The target was an archaeal acyl-CoA thioesterase: MQSHFMNEFVYKYRVAWVDTDALGVMHFSNYFRICERTEEEFMRAIGLSFDPSHKVSLPRVKAECTFKYPLRYNDEAIITMKLKEIGRKHMKYSFEIKNASNDIISASCEIVVVAINDQFKSIELPNELIYKIKSFFNEN

The starting binder was a nanobody: QLQLVESGGGLVQAGGSMRLSCAASGTSDIFIMGWHRQAPGKQRELVAKILDKATAYDDSVKGRFTISRDNTKNTVYLQMNSLKVEDTAVYYCAAIIPGDTATRYWGQGTQVTVSS

Co-folded model of the target and the binder:
């Protein structure tokens, strides 16, 4: 039963000058930024863009990347995001970051977010959020 | 009362292109639209779906098929390029409305036949 589900979101990003260190390779911290950009673009794509009037925030509580091969200035990265876990109060995403020109995996990353209210207490994920995310990543 | 009407099917030679359309009427609020297909002797399978601007594809059609949605017309399209004989199937439009993911609405289907 391999991958009979449509359960990934793909984002493409070209490494900019500002993303690189003095040796022309992507600084490790910017891998986390492109993972966040990928999630932001996904949320925008399903109609869940940021709205300051929302009473729910999704802070990152864990972020990790394993770096395997450098991206350099002007490389095109392909970021494939998958939903790994969705619970009552949290979500976990995985990201595979790959160089488009040679198909080499540059990094594998995971990010965990939790739902909090405006008093910084953990709360259940809003039903609309769960509904849209599960509907996109789960089998129809 | 939601109605889905497919159009654009027919006969095409392998390597060719075809565009399917599905128009929805009876409600203005559709959550997910998509395409499924059923080849002779096989189960109906998801081909592509779209939620707002986010799209997903079956691996067998990735890179060859493109789903899109007209925001003003409640119409979804499937652009099929580099068609193969194994793409031969009845193609069904499907929709899910807000608040009821257990119910999937179907069109009547349109035949796509790819000849070698």
């Amino acid at each position: 039963m391999q991958s009979h589900f449509m359960n990934e979101f793909v984002y493409k990003y070209r490494v900019a000058w500002v993303d690189t260190d003095a040796l022309g390779v992507m600084h490790f911290s910017n891998y986390f930024r492109i993972c966040e950009r990928t999630e932001e673009e996904f949320m925008r794509a399903i109609g869940l863009s940021f709205d300051p009037s929302h009473k729910v925030s999704l802070p990152r509580v864990k972020a990790e990347c394993t770096f395997k091969y450098p991206l350099r200035y002007n490389d095109e990265a392909i970021i494939t995001m998958k939903l790994k876990e969705i619970g009552r109060k949290h979500m976990k995403y995985s990201f595979e970051i790959k160089n488009a020109s040679n198909d080499i995996i540059s990094a594998s990353c995971e990010i965990v977010v939790v739902a909090i209210n405006d008093q910084f207490k953990s709360i259940e994920l809003p039903n609309e959020l769960i509904y849209k995310i599960k509907s996109f990543f789960n089998e129809n | 009362q939601l109605q889905l009407v497919e159009s654009g099917g027919g006969l095409v030679q392998a390597g060719g292109s075809m565009r399917l359309s599905c128009a929805a009427s009876g409600t203005s609020d559709i959550f997910i639209m998509g395409w499924h297909r059923q080849a002779p002797g096989k189960q109906r399978e998801l081909v592509a779906k779209i939620l707002d601007k986010a799209t997903a594809y079956d691996d067998s059609v990735k890179g060859r098929f493109t789903i899109s949605r007209d925001n003003t017309k409640n119409t979804v399209y499937l652009q099929m390029n580099s068609l193969k004989v194994e793409d031969t199937a009845v193609y069904y439009c499907a929709a899910i409305i807000p608040g009821d993911t257990a119910t999937r609405y179907w069109g009547q289907g349109t035949q796509v036949t790819v000849s070698s």

Residues are numbered sequentially along each chain, not by an antibody scheme. The site on the target combined an N-terminal stretch, S3 to V10, with helical patches around F42, A45 and I46 and around Y131, K132, S135 and F136. It offered aromatic and aliphatic side chains for packing, plus loop backbone for hydrogen bonds. All structures and outcomes here were predicted by a model, and none was tested experimentally.

## Variant 1: K49G

K49G, in the binder's CDR2, was predicted to impair binding relative to the starting design, the first incumbent. Glycine removed a long, positively charged side chain and allowed more backbone freedom. Neither design could be placed reliably on the target, so contacts could not explain the result.

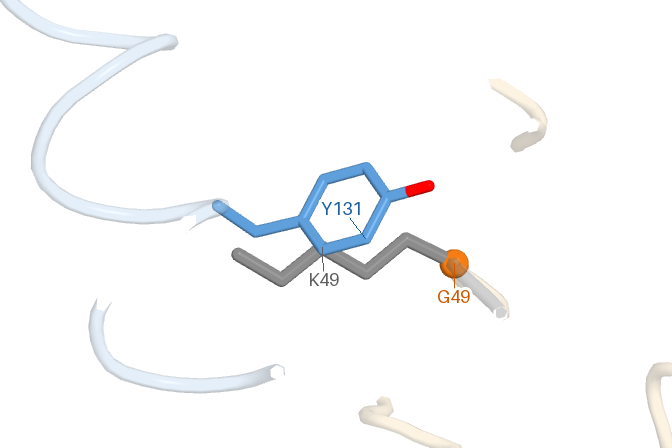
K49G near target Y131, with the old binder laid onto the new pose, the old side chain in gray, the new in orange and the target in blue. Each close-up shows one of several predicted models, with close polar atoms joined by dashes; the discussion ignores those that don't recur across predictions.

## Variant 2: D52F and Y57E

With D52F and Y57E in CDR2, the nanobody was predicted to bind worse. One substitution traded an acid for an aromatic ring, and the other did the reverse. The pose remained uncertain, leaving no basis for blaming either.

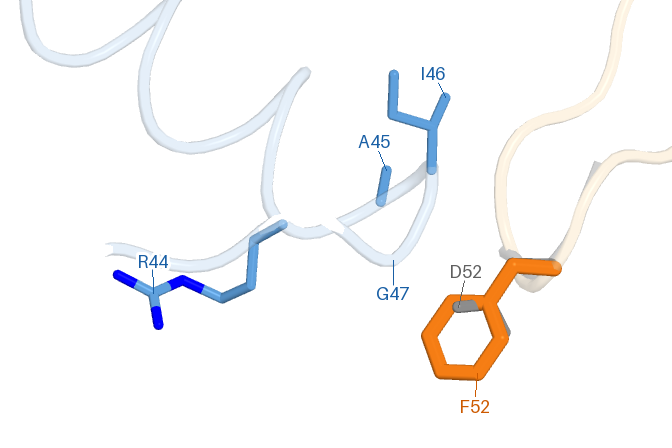
D52F beside target R44, A45, I46 and G47.

## Variant 3: D52S and A56Q

Another CDR2 pair, D52S and A56Q, was inferior to the starting design by the score. Serine removed a negative charge, while glutamine replaced a methyl group with a longer polar chain. Again there were no dependable contacts to interpret.

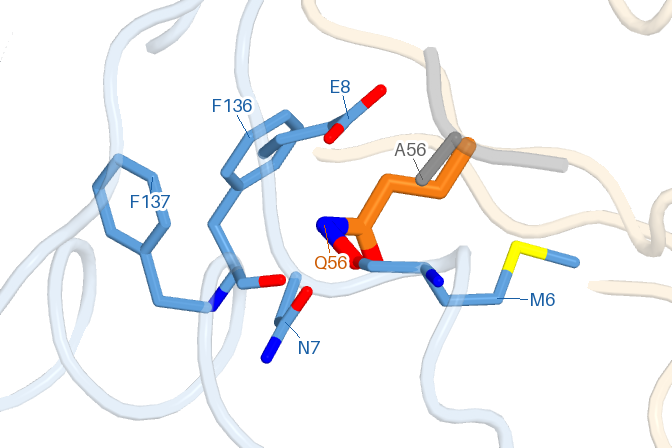
A56Q with target M6, N7, E8, F136 and F137.

## Variant 4: D52T, A56I and T101G

Combining D52T and A56I in CDR2 with T101G in CDR3 made the modelled interaction weaker. CDR2 gained branched side chains and CDR3 a flexible glycine, but the binder still found no well-defined position.

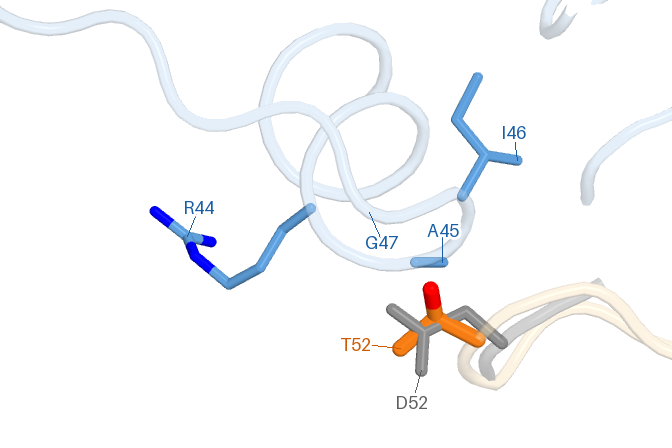
D52T next to target R44, A45, I46 and G47.

## Variant 5: A56M

On its own, A56M in CDR2 was predicted to destabilize the complex, so the starting design remained the incumbent. Alongside the glutamine and isoleucine results, this hinted that position 56 preferred a small residue, although no trustworthy pose supported that inference.

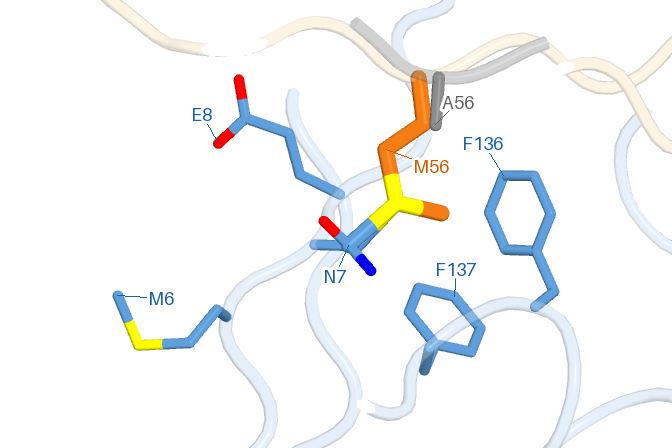
A56M among target M6, N7, E8, F136 and F137.

## Variant 6: I96T

The CDR3 substitution I96T was predicted to improve binding, and this variant became the incumbent. The binder now had a defined pose, yet its T96 made no persistent contact with the target. Threonine is branched like isoleucine but smaller and polar, so it may have acted indirectly, by changing how CDR3 sat.

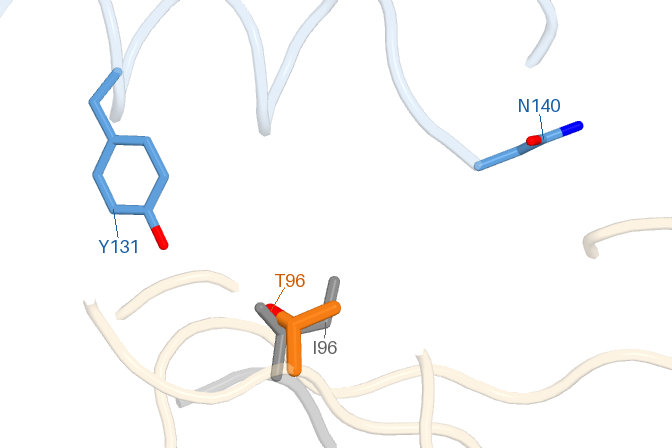
I96T shown with target Y131 and N140.

## Variant 7: F31L, I97L and G99D

Adding F31L in CDR1 with I97L and G99D in CDR3 made the modelled interaction stronger, and all three were carried forward. Binder F31 had lain against target Y131, K132 and S135, whereas the smaller leucine met only K132. Position 97 lost a glancing contact with target Y131, and position 99 lost its backbone hydrogen bond to that tyrosine.

The pose also shifted. Binder K49 and A56 came to rest against target N7, and K49 exchanged a hydrogen bond to the target backbone at E139 for one at N138. Since the substituted positions only lost contacts, the benefit plausibly came from this repositioning.

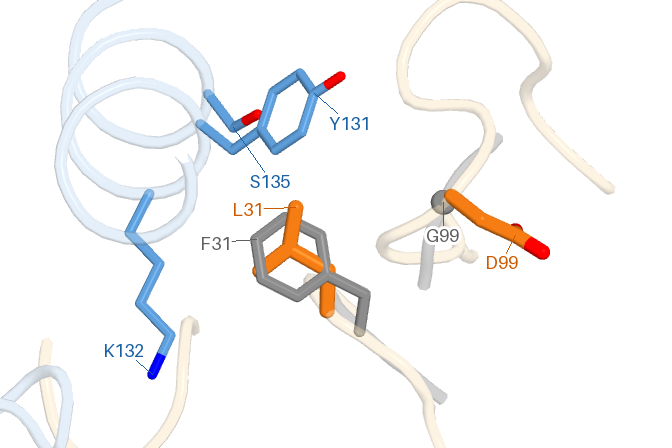
F31L and G99D with target Y131, K132 and S135.

## Variant 8: A56L and R104Q

A56L in CDR2 together with R104Q in CDR3 was predicted to bind far worse than the new incumbent. Binder A56 had nestled against target N7 and F136, while R104 had both touched and hydrogen-bonded to target N140. Afterwards, the binder could not be reliably placed. Leucine may have been too bulky, or glutamine too short to keep the bond.

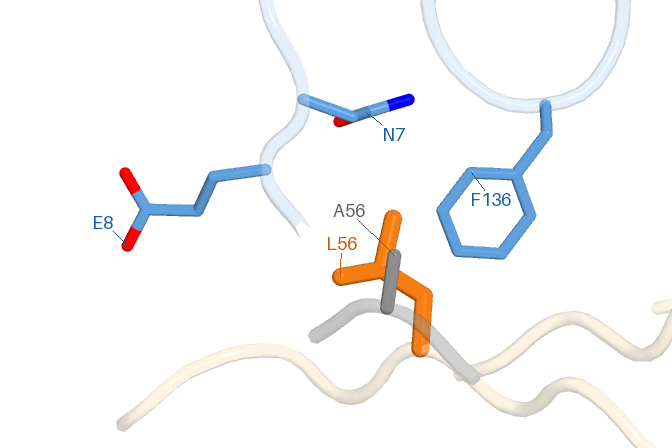
A56L near target N7, E8 and F136.

## Variant 9: D52S and R104Q

Pairing R104Q with D52S in CDR2 was predicted to impair binding. Binder D52 had rested on target A45 and I46; serine kept the I46 contact and hydrogen-bonded to the A45 backbone. Binder Q104, however, lost hold of target N140, which may have outweighed the new bond. Because the pose survived R104Q here, A56L probably contributed to the previous variant's larger drop.

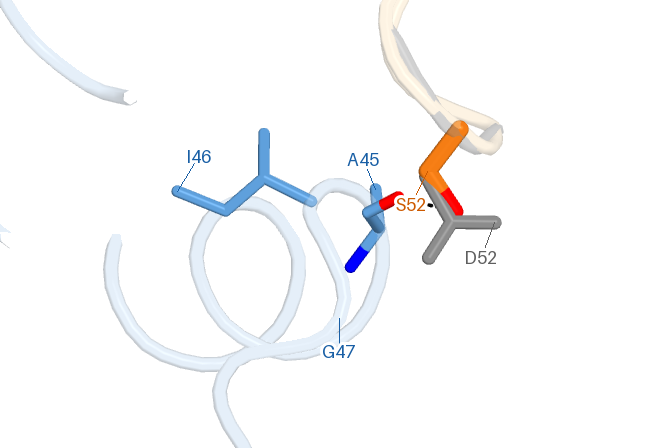
D52S alongside target A45, I46 and G47.

## Variant 10: L31Q, K49Y and T101H

L31Q, K49Y and T101H, one in each CDR, were predicted to destabilize the complex greatly. In the incumbent, L31 had met target K132, and T101 target Y131. Binder K49 had lain against target N7 and F136 while hydrogen-bonding to the backbone of S135, F136 and N138. Tyrosine cannot reproduce lysine's flexible reach toward several carbonyls, a plausible reason the pose became uncertain, though the other substitutions may have contributed.

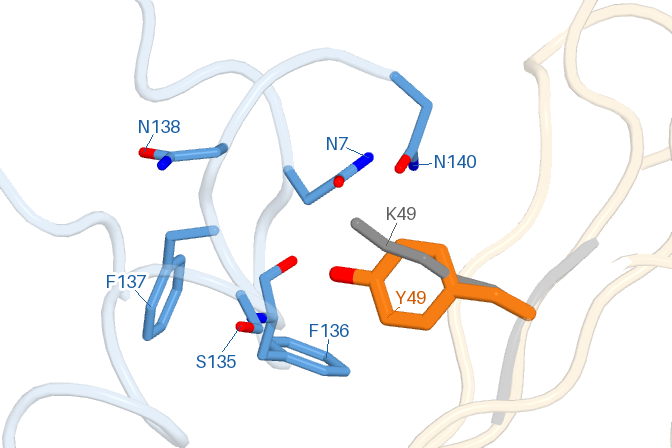
K49Y laid onto the earlier design's pose, with target N7, S135, F136 and N138.

## Variant 11: L51R

With L51R alone in CDR2, the modelled interaction became much weaker. Binder L51 had packed among target I46, K132 and F136, and arginine left no clear pose. A positive charge was probably ill suited to greasy surroundings next to a lysine.

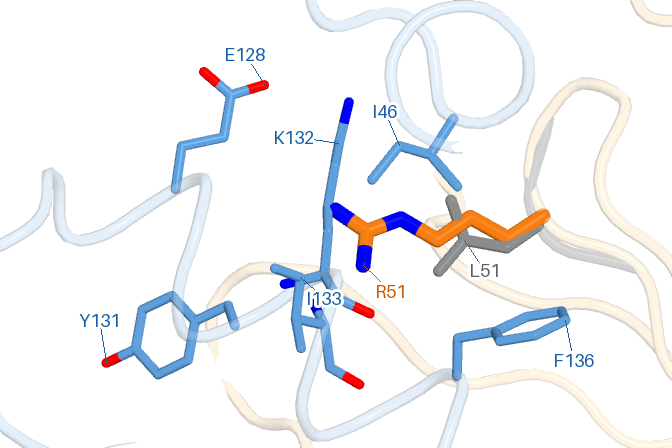
L51R laid onto the earlier design's pose, with target I46, K132 and F136.

## Variant 12: L51Y

L51Y, at the same position, was far inferior to the incumbent by the score. It too left the pose unresolved. Tyrosine is uncharged, so charge alone could not explain both results. Both replacements were larger and more polar than leucine, suggesting that this spot needed a compact hydrophobe.

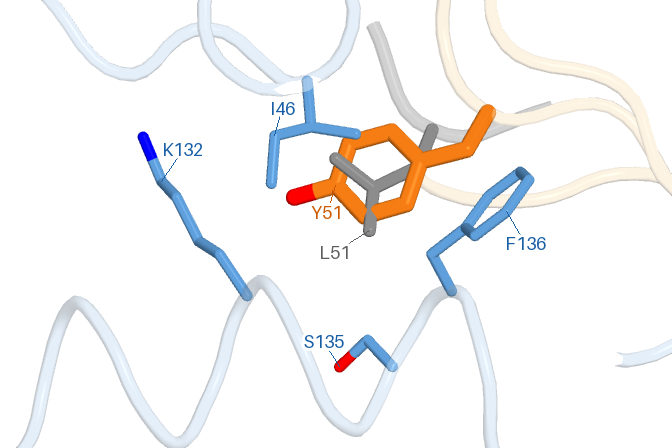
L51Y among target I46, K132, S135 and F136.

## Variant 13: I32L and D58M

I32L in CDR1 with D58M in CDR2 was predicted to improve binding greatly, giving a new incumbent. Binder D58 had made no lasting target contact, but methionine packed against target S3. Position 32, meanwhile, eased from packing against target S135 to merely grazing it.

Elsewhere, binder K49, A56 and framework residue L46 gathered around target F5. K49 and A56 gave up their packing with target N7, and binder A54 left target A45. Covering the F5 ring with nonpolar carbon could account for the gain, although neither substitution was tried alone.

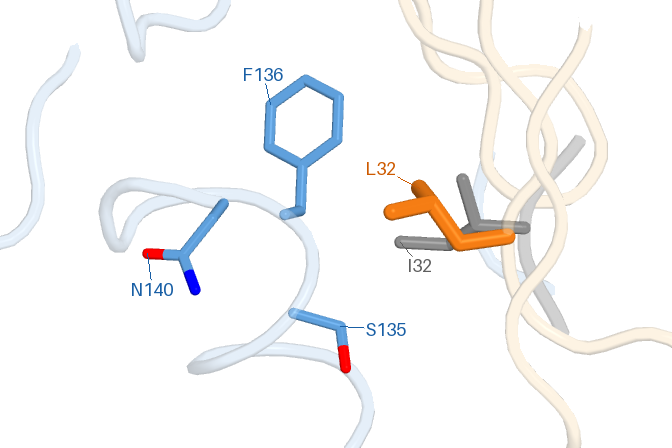
I32L beside target S135, F136 and N140.

## Variant 14: T55W

T55W in CDR2 was predicted to impair binding severely. Threonine had brushed target E8 and F136, and the much larger tryptophan managed only a light touch on F136. Binder K49 and A56 lost target F5, and binder L31 lost target Y131. The added bulk apparently disturbed existing packing without supplying its own.

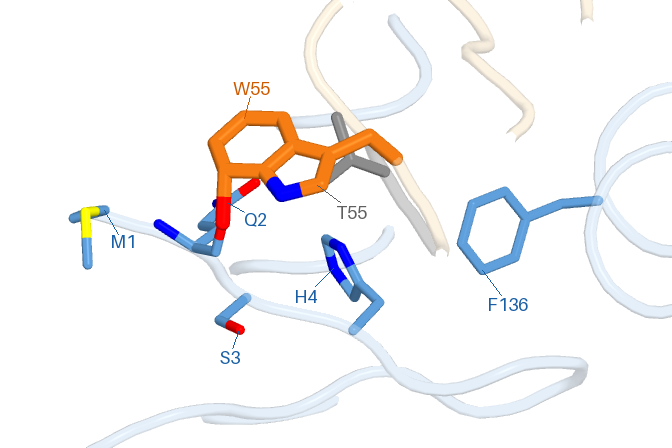
T55W with target M1, Q2, S3, H4 and F136.

## Variant 15: D52N, T55D and Y57F

The CDR2 trio D52N, T55D and Y57F was predicted to bind much worse. Binder N52 kept target I46 and added packing and a hydrogen bond to the backbone at A45, while D55 only skimmed target F136. Position 57 lost its backbone pairing with target M6, binder L46 and K49 lost target F5, and binder A54 moved from target F42 to A45. Gains on the helix seemingly could not repay losses along the target's N-terminal stretch.

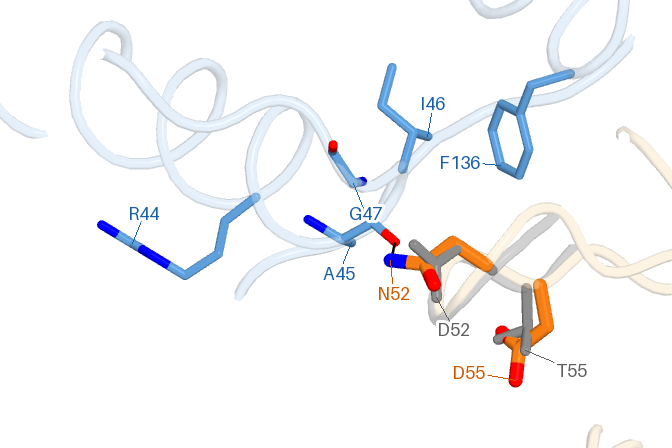
D52N and T55D near target A45, I46 and F136.

## Variant 16: A54L and R104Y

A54L in CDR2 and R104Y in CDR3 together left the modelled interaction far weaker. Leucine retained alanine's contacts with target F9, F42 and F136 and added A45 and I46. Binder L31 gained packing and D52 a salt bridge with target K132, and binder T101 settled against target Y131.

However, tyrosine lost arginine's hold on target N140, binder Y57 and D59 lost their backbone bonds to target M6 and H4, and D59 no longer packed against M6. The new contacts were apparently worth less than those surrendered.

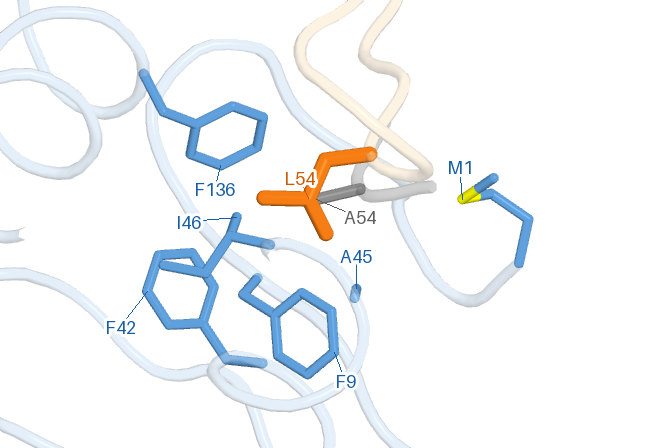
A54L among target F9, F42, A45, I46 and F136.

## Variant 17: L32W, A54V and T101A

L32W, A54V and T101A, spanning the three CDRs, were predicted to destabilize the complex sharply. Binder L32 and T101 had only grazed target S135, while A54 had fitted against target F9, F42 and F136. No reliable pose remained. Crowding at 32 or 54 was a possible cause, but the effects could not be separated.

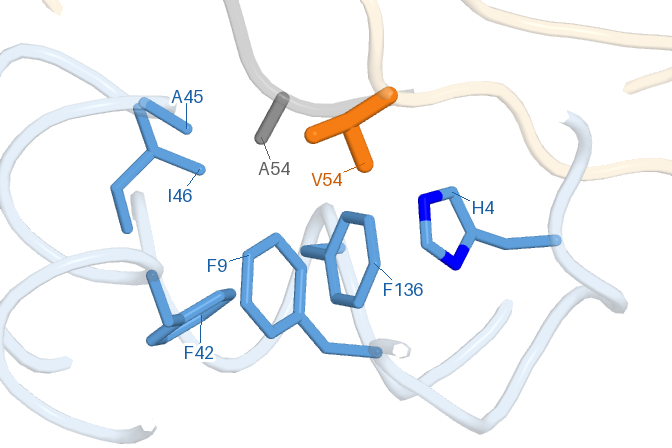
A54V with target F9, F42, A45, I46 and F136.

## What the predictions favored

Variant 13 was the best design, predicted to bind far better than the start, with a confidently modelled interface. It carried F31L, I32L, D58M, I96T, I97L and G99D.

Its sequence was: QLQLVESGGGLVQAGGSMRLSCAASGTSDILLMGWHRQAPGKQRELVAKILDKATAYMDSVKGRFTISRDNTKNTVYLQMNSLKVEDTAVYYCAATLPDDTATRYWGQGTQVTVSS

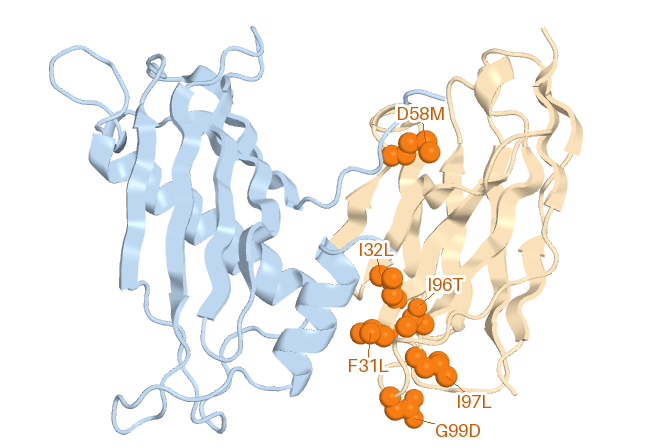
The final complex, with the target pale blue, the binder pale orange and side chains that differ from the start as orange spheres.

CDR2 carried most of the interface, centred on target F136. The predictions favored a compact hydrophobe, L51, against target I46, K132 and F136. They also favored a long hydrogen-bond donor, K49, which lay along target F5 and F136 and bonded to N7 and the F136 backbone. Alanine appeared to suit binder positions 54 and 56, close against the target's phenylalanines, though most of that evidence came from combined substitutions.

The predictions also favored a grip on the target's N-terminal stretch. Hydrophobic binder residues L46 and M58 met target F5 and S3, binder Y57 and D59 paired with the target backbone, and framework K62 formed a salt bridge with target E8. Around the edges, binder D52 and K53 met target I46 and A45, binder L31 and P98 packed against target Y131, and the long R104 reached the backbone of target N140.

The changes to avoid, by these predictions, were large polar residues at binder position 51, added bulk at 54 to 56, and replacing K49 or, less certainly, R104. Extra contacts on the helices did not pay when the hold on the target's N-terminal stretch loosened.